# Redesigning a nanobody against a bacterial GNAT family N-acetyltransferase

Target acetyltransferase: MSAPDKSTWLSVDGDRLVGFAQLRWGAAPRCVPASSPGEIQRLYVVADWHGRGVAHELMNTCIDDLKRRGSDVVWLGVWERNPRAIAFYRKFGFVEVGEHVFPLGRDPQRDIVMMRALTR

Starting nanobody: QVQLQESGGGLVQAGSSLRLACAATGSTDGPDAMGWYRQAPGKQRGMVAIIYIVGVTEYADSVKGRFTISRDNAKNTVYLQMNSLKPEDTATYYCHAKYGGGAYGRGPPTDYWGQGTQVTVSS

Modelled complex:
């Protein structure tokens, strides 16, 4: 069995999905210096469950999984005009290290690239 | 610039089946969720089925057991298999796609809607 290059975590209330996260192991942007980077590709919380700790629990699960898999750095992209999400990531020790143009549509959008060390 | 292309509607007799399809084009990442909503004349648009990119599904009570939503993530296409159709299923069916990953996602949160496809079920 080969090691997966993706990981999915679900948060549920009974049978109902309240959030999910997707991790990906692959190339990182040049602004992320790392030997074994891991990416939080998606962190989604259902709207009715915002502000109820779901994102916090998913983030802790992601960090634990990344450490268990041997990642030295975790990185992510977040929309530059999403200050709530940026503040959330800062509370988890992420720092801004660059930016990435988001090519969806004809109006390019800018994502901030954030990272956190996972050693120690 | 994401576009949703719906197909598969039509006129059928009660008890028949139909399969709707909706392809999302114009993005390299798939939407976080896709789904189907319907609106009968004089009524509000209501949820029929949702499928998240992680494969989890939700259904309106009125269609549970009769309708099945599925998703081909490689094609960013969602399908609605509608079995045991009833006259009360008559409506315009709209495809929906949600991008932007809730409150913590990449890119701006954005909802896209198809133009709708008519399903008419005669008794």
């Amino acid at each position: 069995m080969s090691a997966p290059d993706k990981s999915t975590w679900l948060s549920v209330d009974g049978d109902r999905l309240v959030g999910f996260a997707q991790l990906r192991w692959g190339a990182a942007p040049r602004c992320v210096p790392a030997s074994s980077p891991g990416e939080i590709q998606r962190l989604y919380v259902v709207a009715d469950w915002h502000g109820r700790g779901v994102a916090h629990e998913l983030m802790n699960t992601c960090i634990d999984d990344l450490k268990r898999r041997g990642s030295d750095v975790v990185w992510l992209g977040v929309w530059e005009r999403n200050p709530r999400a940026i503040a959330f990531y800062r509370k988890f020790g992420f720092v801004e290290v660059g930016e990435h143009v988001f090519p969806l549509g004809r109006d390019p959008q800018r994502d901030i690239v954030m990272m956190r060390a996972l050693t120690r | 610039q994401v576009q949703l292309q719906e197909s598969g509607g039509g006129l059928v007799q009660a008890g028949s089946s139909l399969r709707l399809a909706c392809a999302a084009t114009g993005s390299t990442d798939g939407p976080d969720a896709m789904g189907w909503y319907r609106q009968a004349p004089g009524k509000q648009r209501g949820m029929v089925a949702i499928i998240y990119i992680v494969g989890v599904t939700e259904y309106a009570d009125s269609v549970k057991g009769r309708f099945t939503i599925s998703r081909d993530n490689a094609k960013n296409t969602v399908y609605l298999q509608m079995n045991s159709l009833k006259p009360e299923d008559t409506a315009t069916y709209y495809c929906h796609a949600k991008y932007g990953g809730g409150a913590y996602g990449r890119g701006p949160p954005t909802d896209y809607w198809g133009q709708g496809t008519q399903v008419t079920v005669s008794s």

The target site spans strands carrying Phe20, Arg42, Tyr44, Trp79 and Asp111, helices carrying Ala55, Phe88 and Tyr89, and nearby loops. Numbering is sequential along each chain, without an antibody scheme. In every contact below, a nanobody residue touches target residues.

Structures and outcomes are computed rather than measured, so each verdict on binding is a prediction from a modelled interface. Each design modifies the baseline, the best nanobody so far.

## G30L, G101S, R106F

Gly30's backbone hydrogen-bonds to target Arg42, Gly101 grazes Tyr44, and Arg106 rests on Gly77 near the positive Arg24. How do leucine, serine and phenylalanine fare, respectively?

Result: The design is predicted to bind more weakly. Phe106 and Ser101 add contacts, but Ala103 loses target His50 and Tyr104 loses Ala85, suggesting a disturbed CDR3 loop.

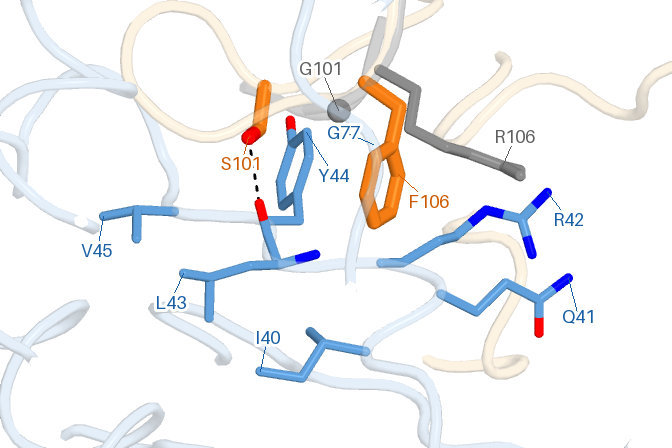
R106F and G101S, with old side chains gray, new ones orange, and target residues including Arg42 and Tyr44 blue. Only one of the repeated predictions is pictured each time, with dashes for its possible hydrogen bonds; only those that persist from model to model count as bonds in the text.

## G30R, Y52L

Gly30 bonds to target Arg42, while Tyr52 lies against Leu17, Phe20 and Tyr44. What follows from arginine and leucine?

Result: Predicted binding is far weaker. Leu52 only brushes Leu17, and Arg30 approaches the target's positive Lys6. Lost aromatic packing and repulsion may both contribute.

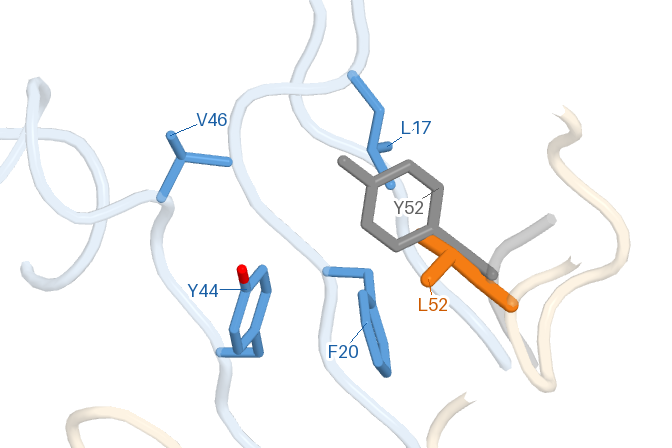
Y52L beside target Leu17, Phe20 and Tyr44.

## Y52R, G102L

What if arginine takes Tyr52's place on that hydrophobic patch, and leucine replaces Gly102, which skims target Tyr44 and Val45?

Result: This nanobody is expected to bind more weakly. Leu102 meets Arg42 and Tyr44, but Arg52 gives up most of the tyrosine's packing, probably the greater effect.

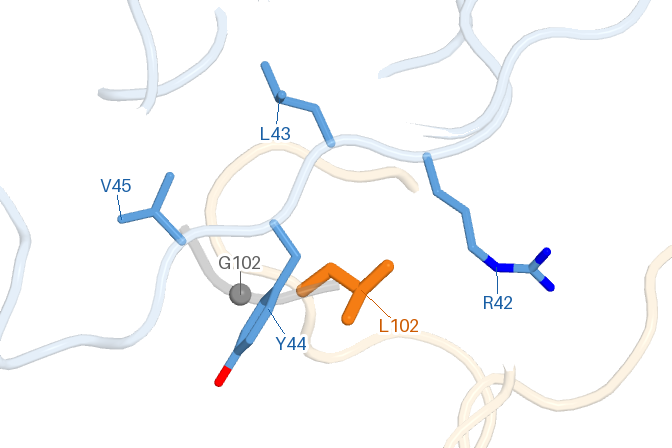
G102L near target Arg42 and Tyr44.

## G105S, Y112K

Gly105 lightly contacts target Leu43, Val78, Trp79 and Asn82, and Tyr112 grazes Leu104. What do serine and lysine do?

Result: Predicted binding is about the same, and the baseline stays. Ser105 keeps the light contacts, while Lys112 loses one that seems dispensable.

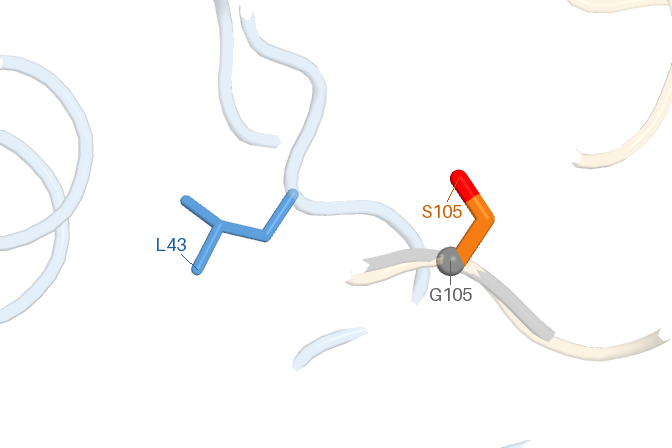
G105S beside target Leu43.

## D32Y, G101L, Y104F

Asp32 forms a salt bridge with target Arg42, Gly101 skims Tyr44, and Tyr104 sits among Leu43, Val45, Ala55, Ala85 and Phe88. How do tyrosine, leucine and phenylalanine compare?

Result: Weaker binding is predicted. The salt bridge disappears, and Phe104 retains packing only with Leu43. Either loss could be responsible.

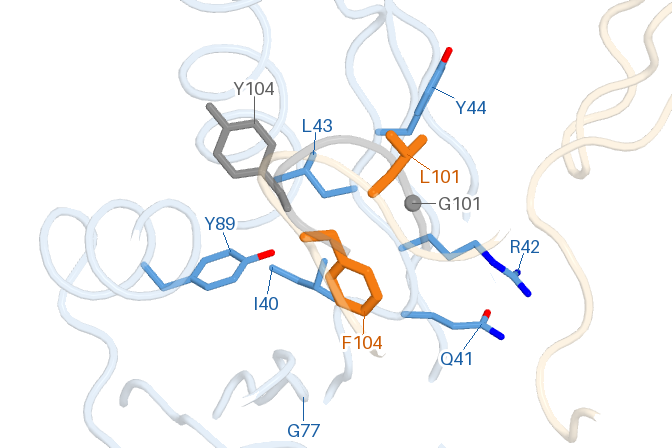
Y104F and G101L with target Leu43, Tyr44 and Tyr89.

## A103V, R106T

Ala103 touches target His50 and Asn82, and Arg106 lies on Gly77 near Arg24. What happens with valine and threonine?

Result: The pair is predicted to bind more weakly. Val103 adds contact with Arg84, and Thr106 removes a like-charge pairing, so the contacts leave this unexplained.

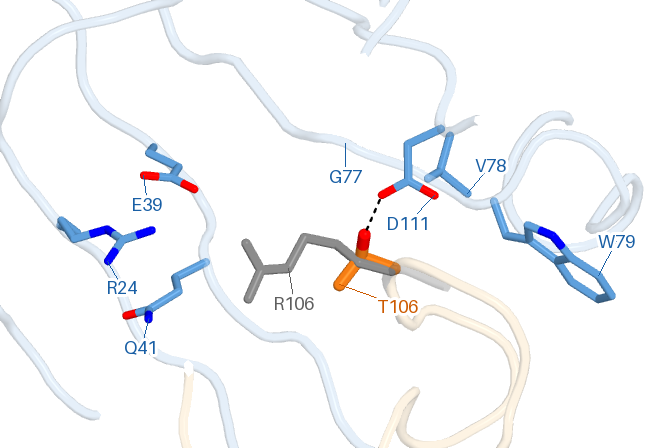
R106T among target Arg24, Glu39 and Gly77.

## I53L, P108E

Ile53 leans on target Phe20 and Arg42, and Pro108 on Trp79 and Gln109. What comes of leucine and glutamate?

Result: Modelled binding weakens. Leu53 loses Phe20, while Glu108 keeps Trp79 and gains a backbone hydrogen bond to Gln109. Reduced packing or the loss of proline's rigidity may matter.

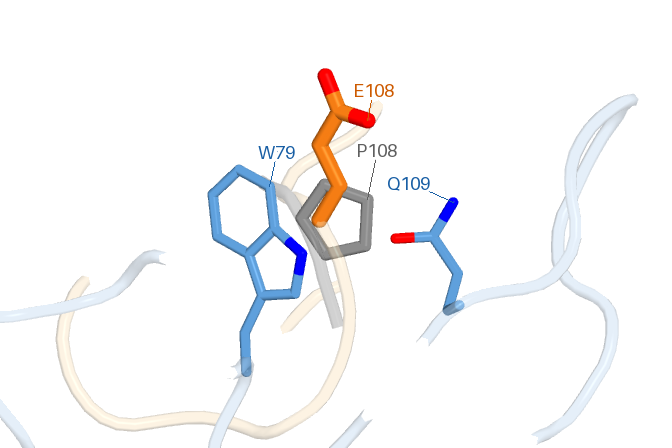
P108E beside target Trp79 and Gln109.

## G30L, D32A, Y104T

Gly30 and Asp32 engage target Arg42, while Tyr104 fills the pocket around Leu43. What if they become leucine, alanine and threonine?

Result: The design is predicted to bind more weakly. Both bonds to Arg42 vanish, and Thr104 loses the pocket contacts, plausibly because it is too short and polar.

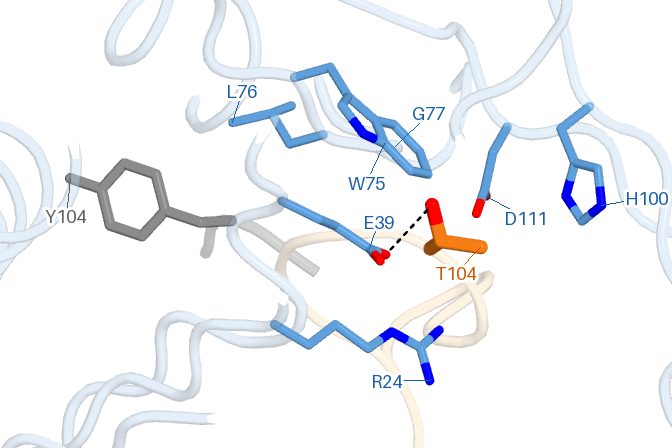
Y104T near target Leu76 and Gly77, with the old binder laid onto the new pose.

## T57A, Y112M

Thr57 has no lasting target contact, and Tyr112 just reaches target Leu104. How do alanine and methionine perform?

Result: This design is predicted to bind more tightly and becomes the baseline. Neither new residue steadily touches the target, so the contacts offer no explanation.

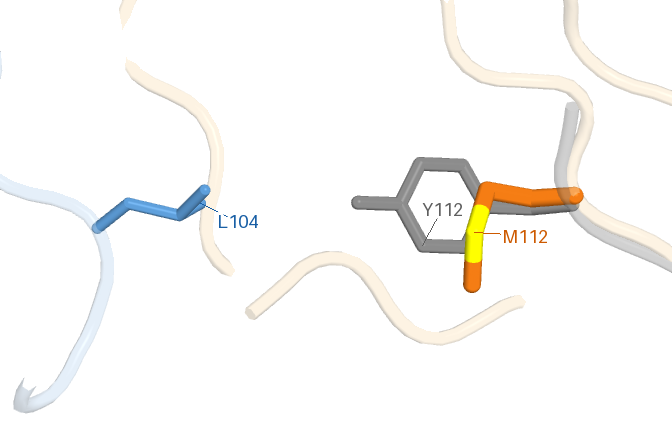
Y112M near target Leu104.

## G30S, A33V

Gly30's backbone bonds to target Arg42, while Ala33 makes no steady contact. What is the effect of serine and valine?

Result: Tighter binding is predicted, and both replacements carry forward. Ser30 keeps the bond, and Val33 reaches Tyr44. That hydrophobic contact may outweigh a salt bridge lost between Arg106 and target Glu39.

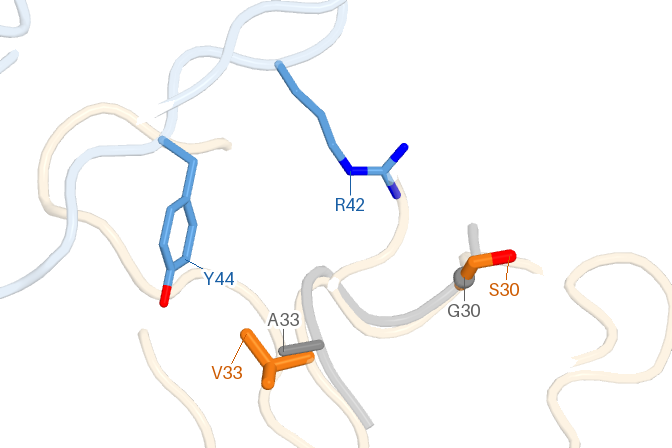
G30S and A33V with target Arg42 and Tyr44.

## Y104F, P108K

Tyr104 occupies its pocket, and Pro108 now touches target Trp79, Leu104 and Gln109. Where do phenylalanine and lysine leave things?

Result: Predicted binding is essentially unchanged, and neither replacement is kept. Phe104 preserves the pocket contacts here, suggesting the hydroxyl is optional. Lys108 still meets Trp79 and Gln109.

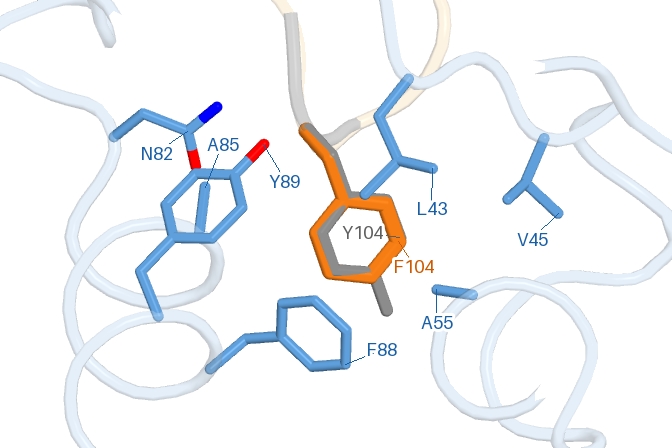
Y104F among target Leu43, Phe88 and Tyr89.

## T28S, D29S, A103G

Thr28 grazes target Pro103, Asp29 pairs with Arg42 and touches Phe102, and Ala103 rests on His50. How do two serines and a glycine fare?

Result: The nanobody is predicted to bind more tightly, and all three join the baseline. Neither serine holds a contact, but Gly102's backbone now bonds to His50, and Arg106 bridges to Glu39 and touches Asp111. Glycine may let CDR3 settle better, though its effect is not isolated.

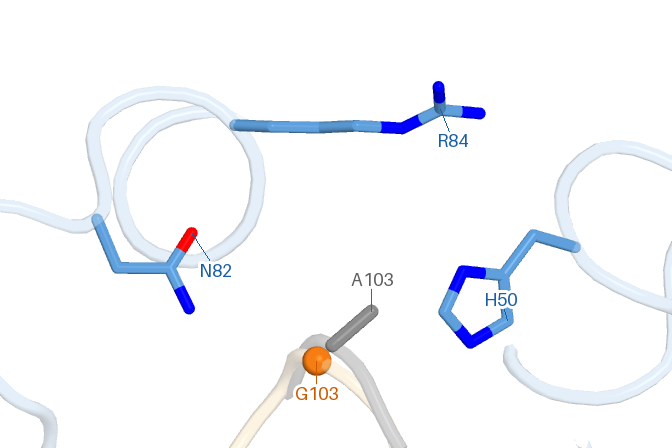
A103G near target His50, Asn82 and Arg84.

## G102F, R106N, G107Y

The backbones of Gly102 and Gly107 bond to target His50 and Asp111, while Arg106 pairs with Glu39. What about phenylalanine at 102, asparagine at 106 and tyrosine at 107?

Result: Far weaker binding is predicted. The new rings find packing partners, but all three polar interactions disappear, which probably costs more.

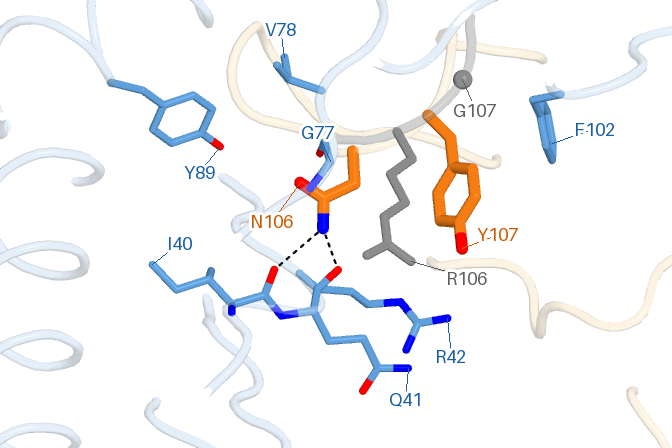
R106N and G107Y with target Gln41, Gly77 and Phe102.

## I53N, Y104M

Ile53 contacts target Phe20 and Arg42, and Tyr104 sits in the hydrophobic pocket. What do asparagine and methionine bring?

Result: The design is expected to bind more weakly. Asn53 trades Arg42 packing for a hydrogen bond to Gln22, and Met104 loses Val45 while gaining a backbone bond to Leu43. The new bonds apparently fall short of compensating.

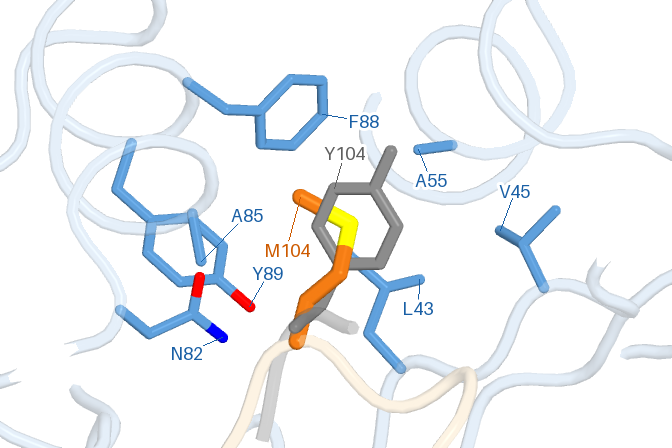
Y104M among target Leu43, Val45 and Phe88.

## R106Y, P108E

Arg106 engages target Glu39, Gly77 and Asp111, while Pro108 meets Trp79, Leu104 and Gln109. How do tyrosine and glutamate compare?

Result: Computed binding is weaker. Tyr106 turns to Arg42 and Phe102, and Glu108 loses Leu104. The missing Glu39 salt bridge is a plausible contributor.

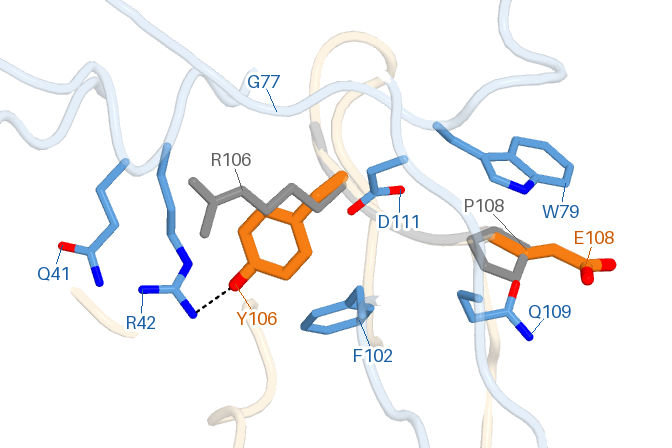
R106Y and P108E with target Arg42, Trp79 and Phe102.

## S30R, Y52D, G107D

Ser30 brushes target Arg42, Tyr52 covers the Phe20 patch, and Gly107 bonds to Asp111. What happens with arginine and two aspartates?

Result: The design is predicted to bind far more weakly. It cannot be placed reliably, so its contacts are unknown. Negative charges may suit neither the hydrophobic patch nor target Asp111.

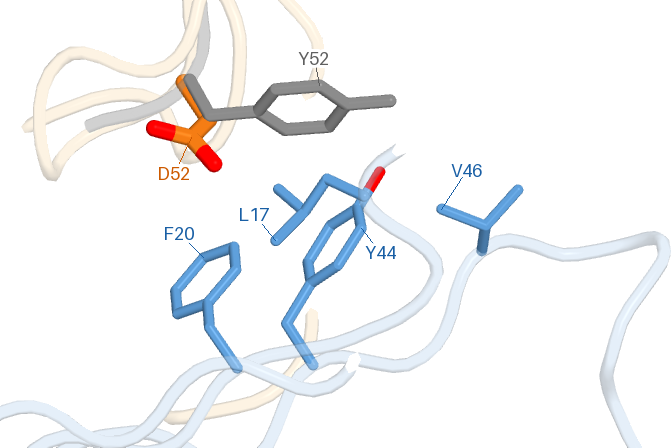
Y52D laid onto the earlier design's pose, beside target Leu17, Phe20 and Tyr44.

## E58D, P109G

Glu58 skims target Arg16 and Leu17, and Pro109 lies against Trp79. What follows from aspartate and glycine?

Result: Weaker binding is predicted. Neither new residue keeps a steady contact, and losing the proline ring probably costs both packing and loop rigidity.

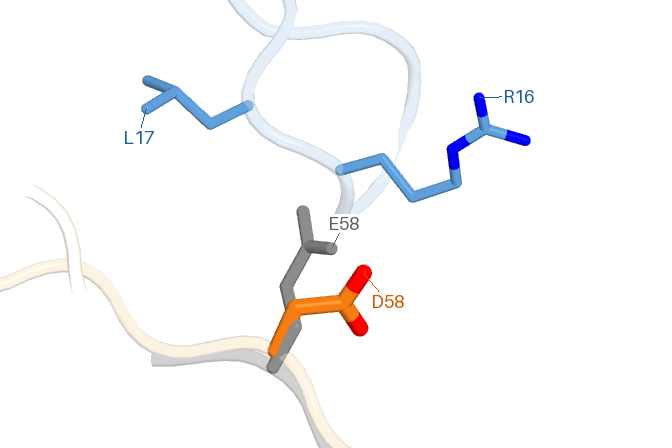
E58D near target Arg16 and Leu17.

## Which design comes out on top?

The best design carries T28S, D29S, G30S, A33V, T57A, A103G and Y112M. It is predicted to bind far more tightly than the starting nanobody, with a confidently modelled interface.

Final nanobody: QVQLQESGGGLVQAGSSLRLACAATGSSSSPDVMGWYRQAPGKQRGMVAIIYIVGVAEYADSVKGRFTISRDNAKNTVYLQMNSLKPEDTATYYCHAKYGGGGYGRGPPTDMWGQGTQVTVSS

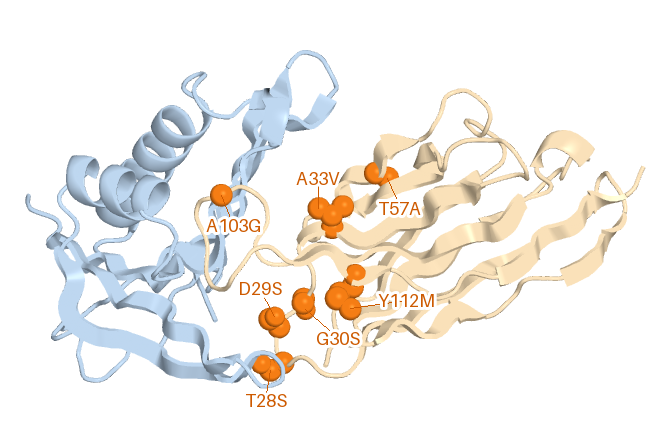
The final complex, with the target pale blue, the binder pale orange, and side chains that differ from the start as orange spheres.

## What does this target want from a binder?

The predictions favor two aromatic anchors. Nanobody Tyr52, supported by hydrophobic Ile53, Val54 and Val56, covers the target patch around Leu17 and Phe20. Tyr104 fills the pocket between target Leu43 and Phe88, where phenylalanine can also fit.

Around these, they favor Asp32 opposite target Arg42, Val33 against Tyr44, Arg106 opposite Glu39, and Pro108 and Pro109 on Trp79, although lysine appears tolerated at 108. Nanobody glycines 102, 103, 105 and 107 supply backbone hydrogen bonds.

They disfavor replacing nanobody Tyr52, Asp32 or Arg106, removing the ring at 104, adding bulk at 102 or 107, and putting glutamate at 108. Because every design combines replacements, these single-position preferences remain inferences.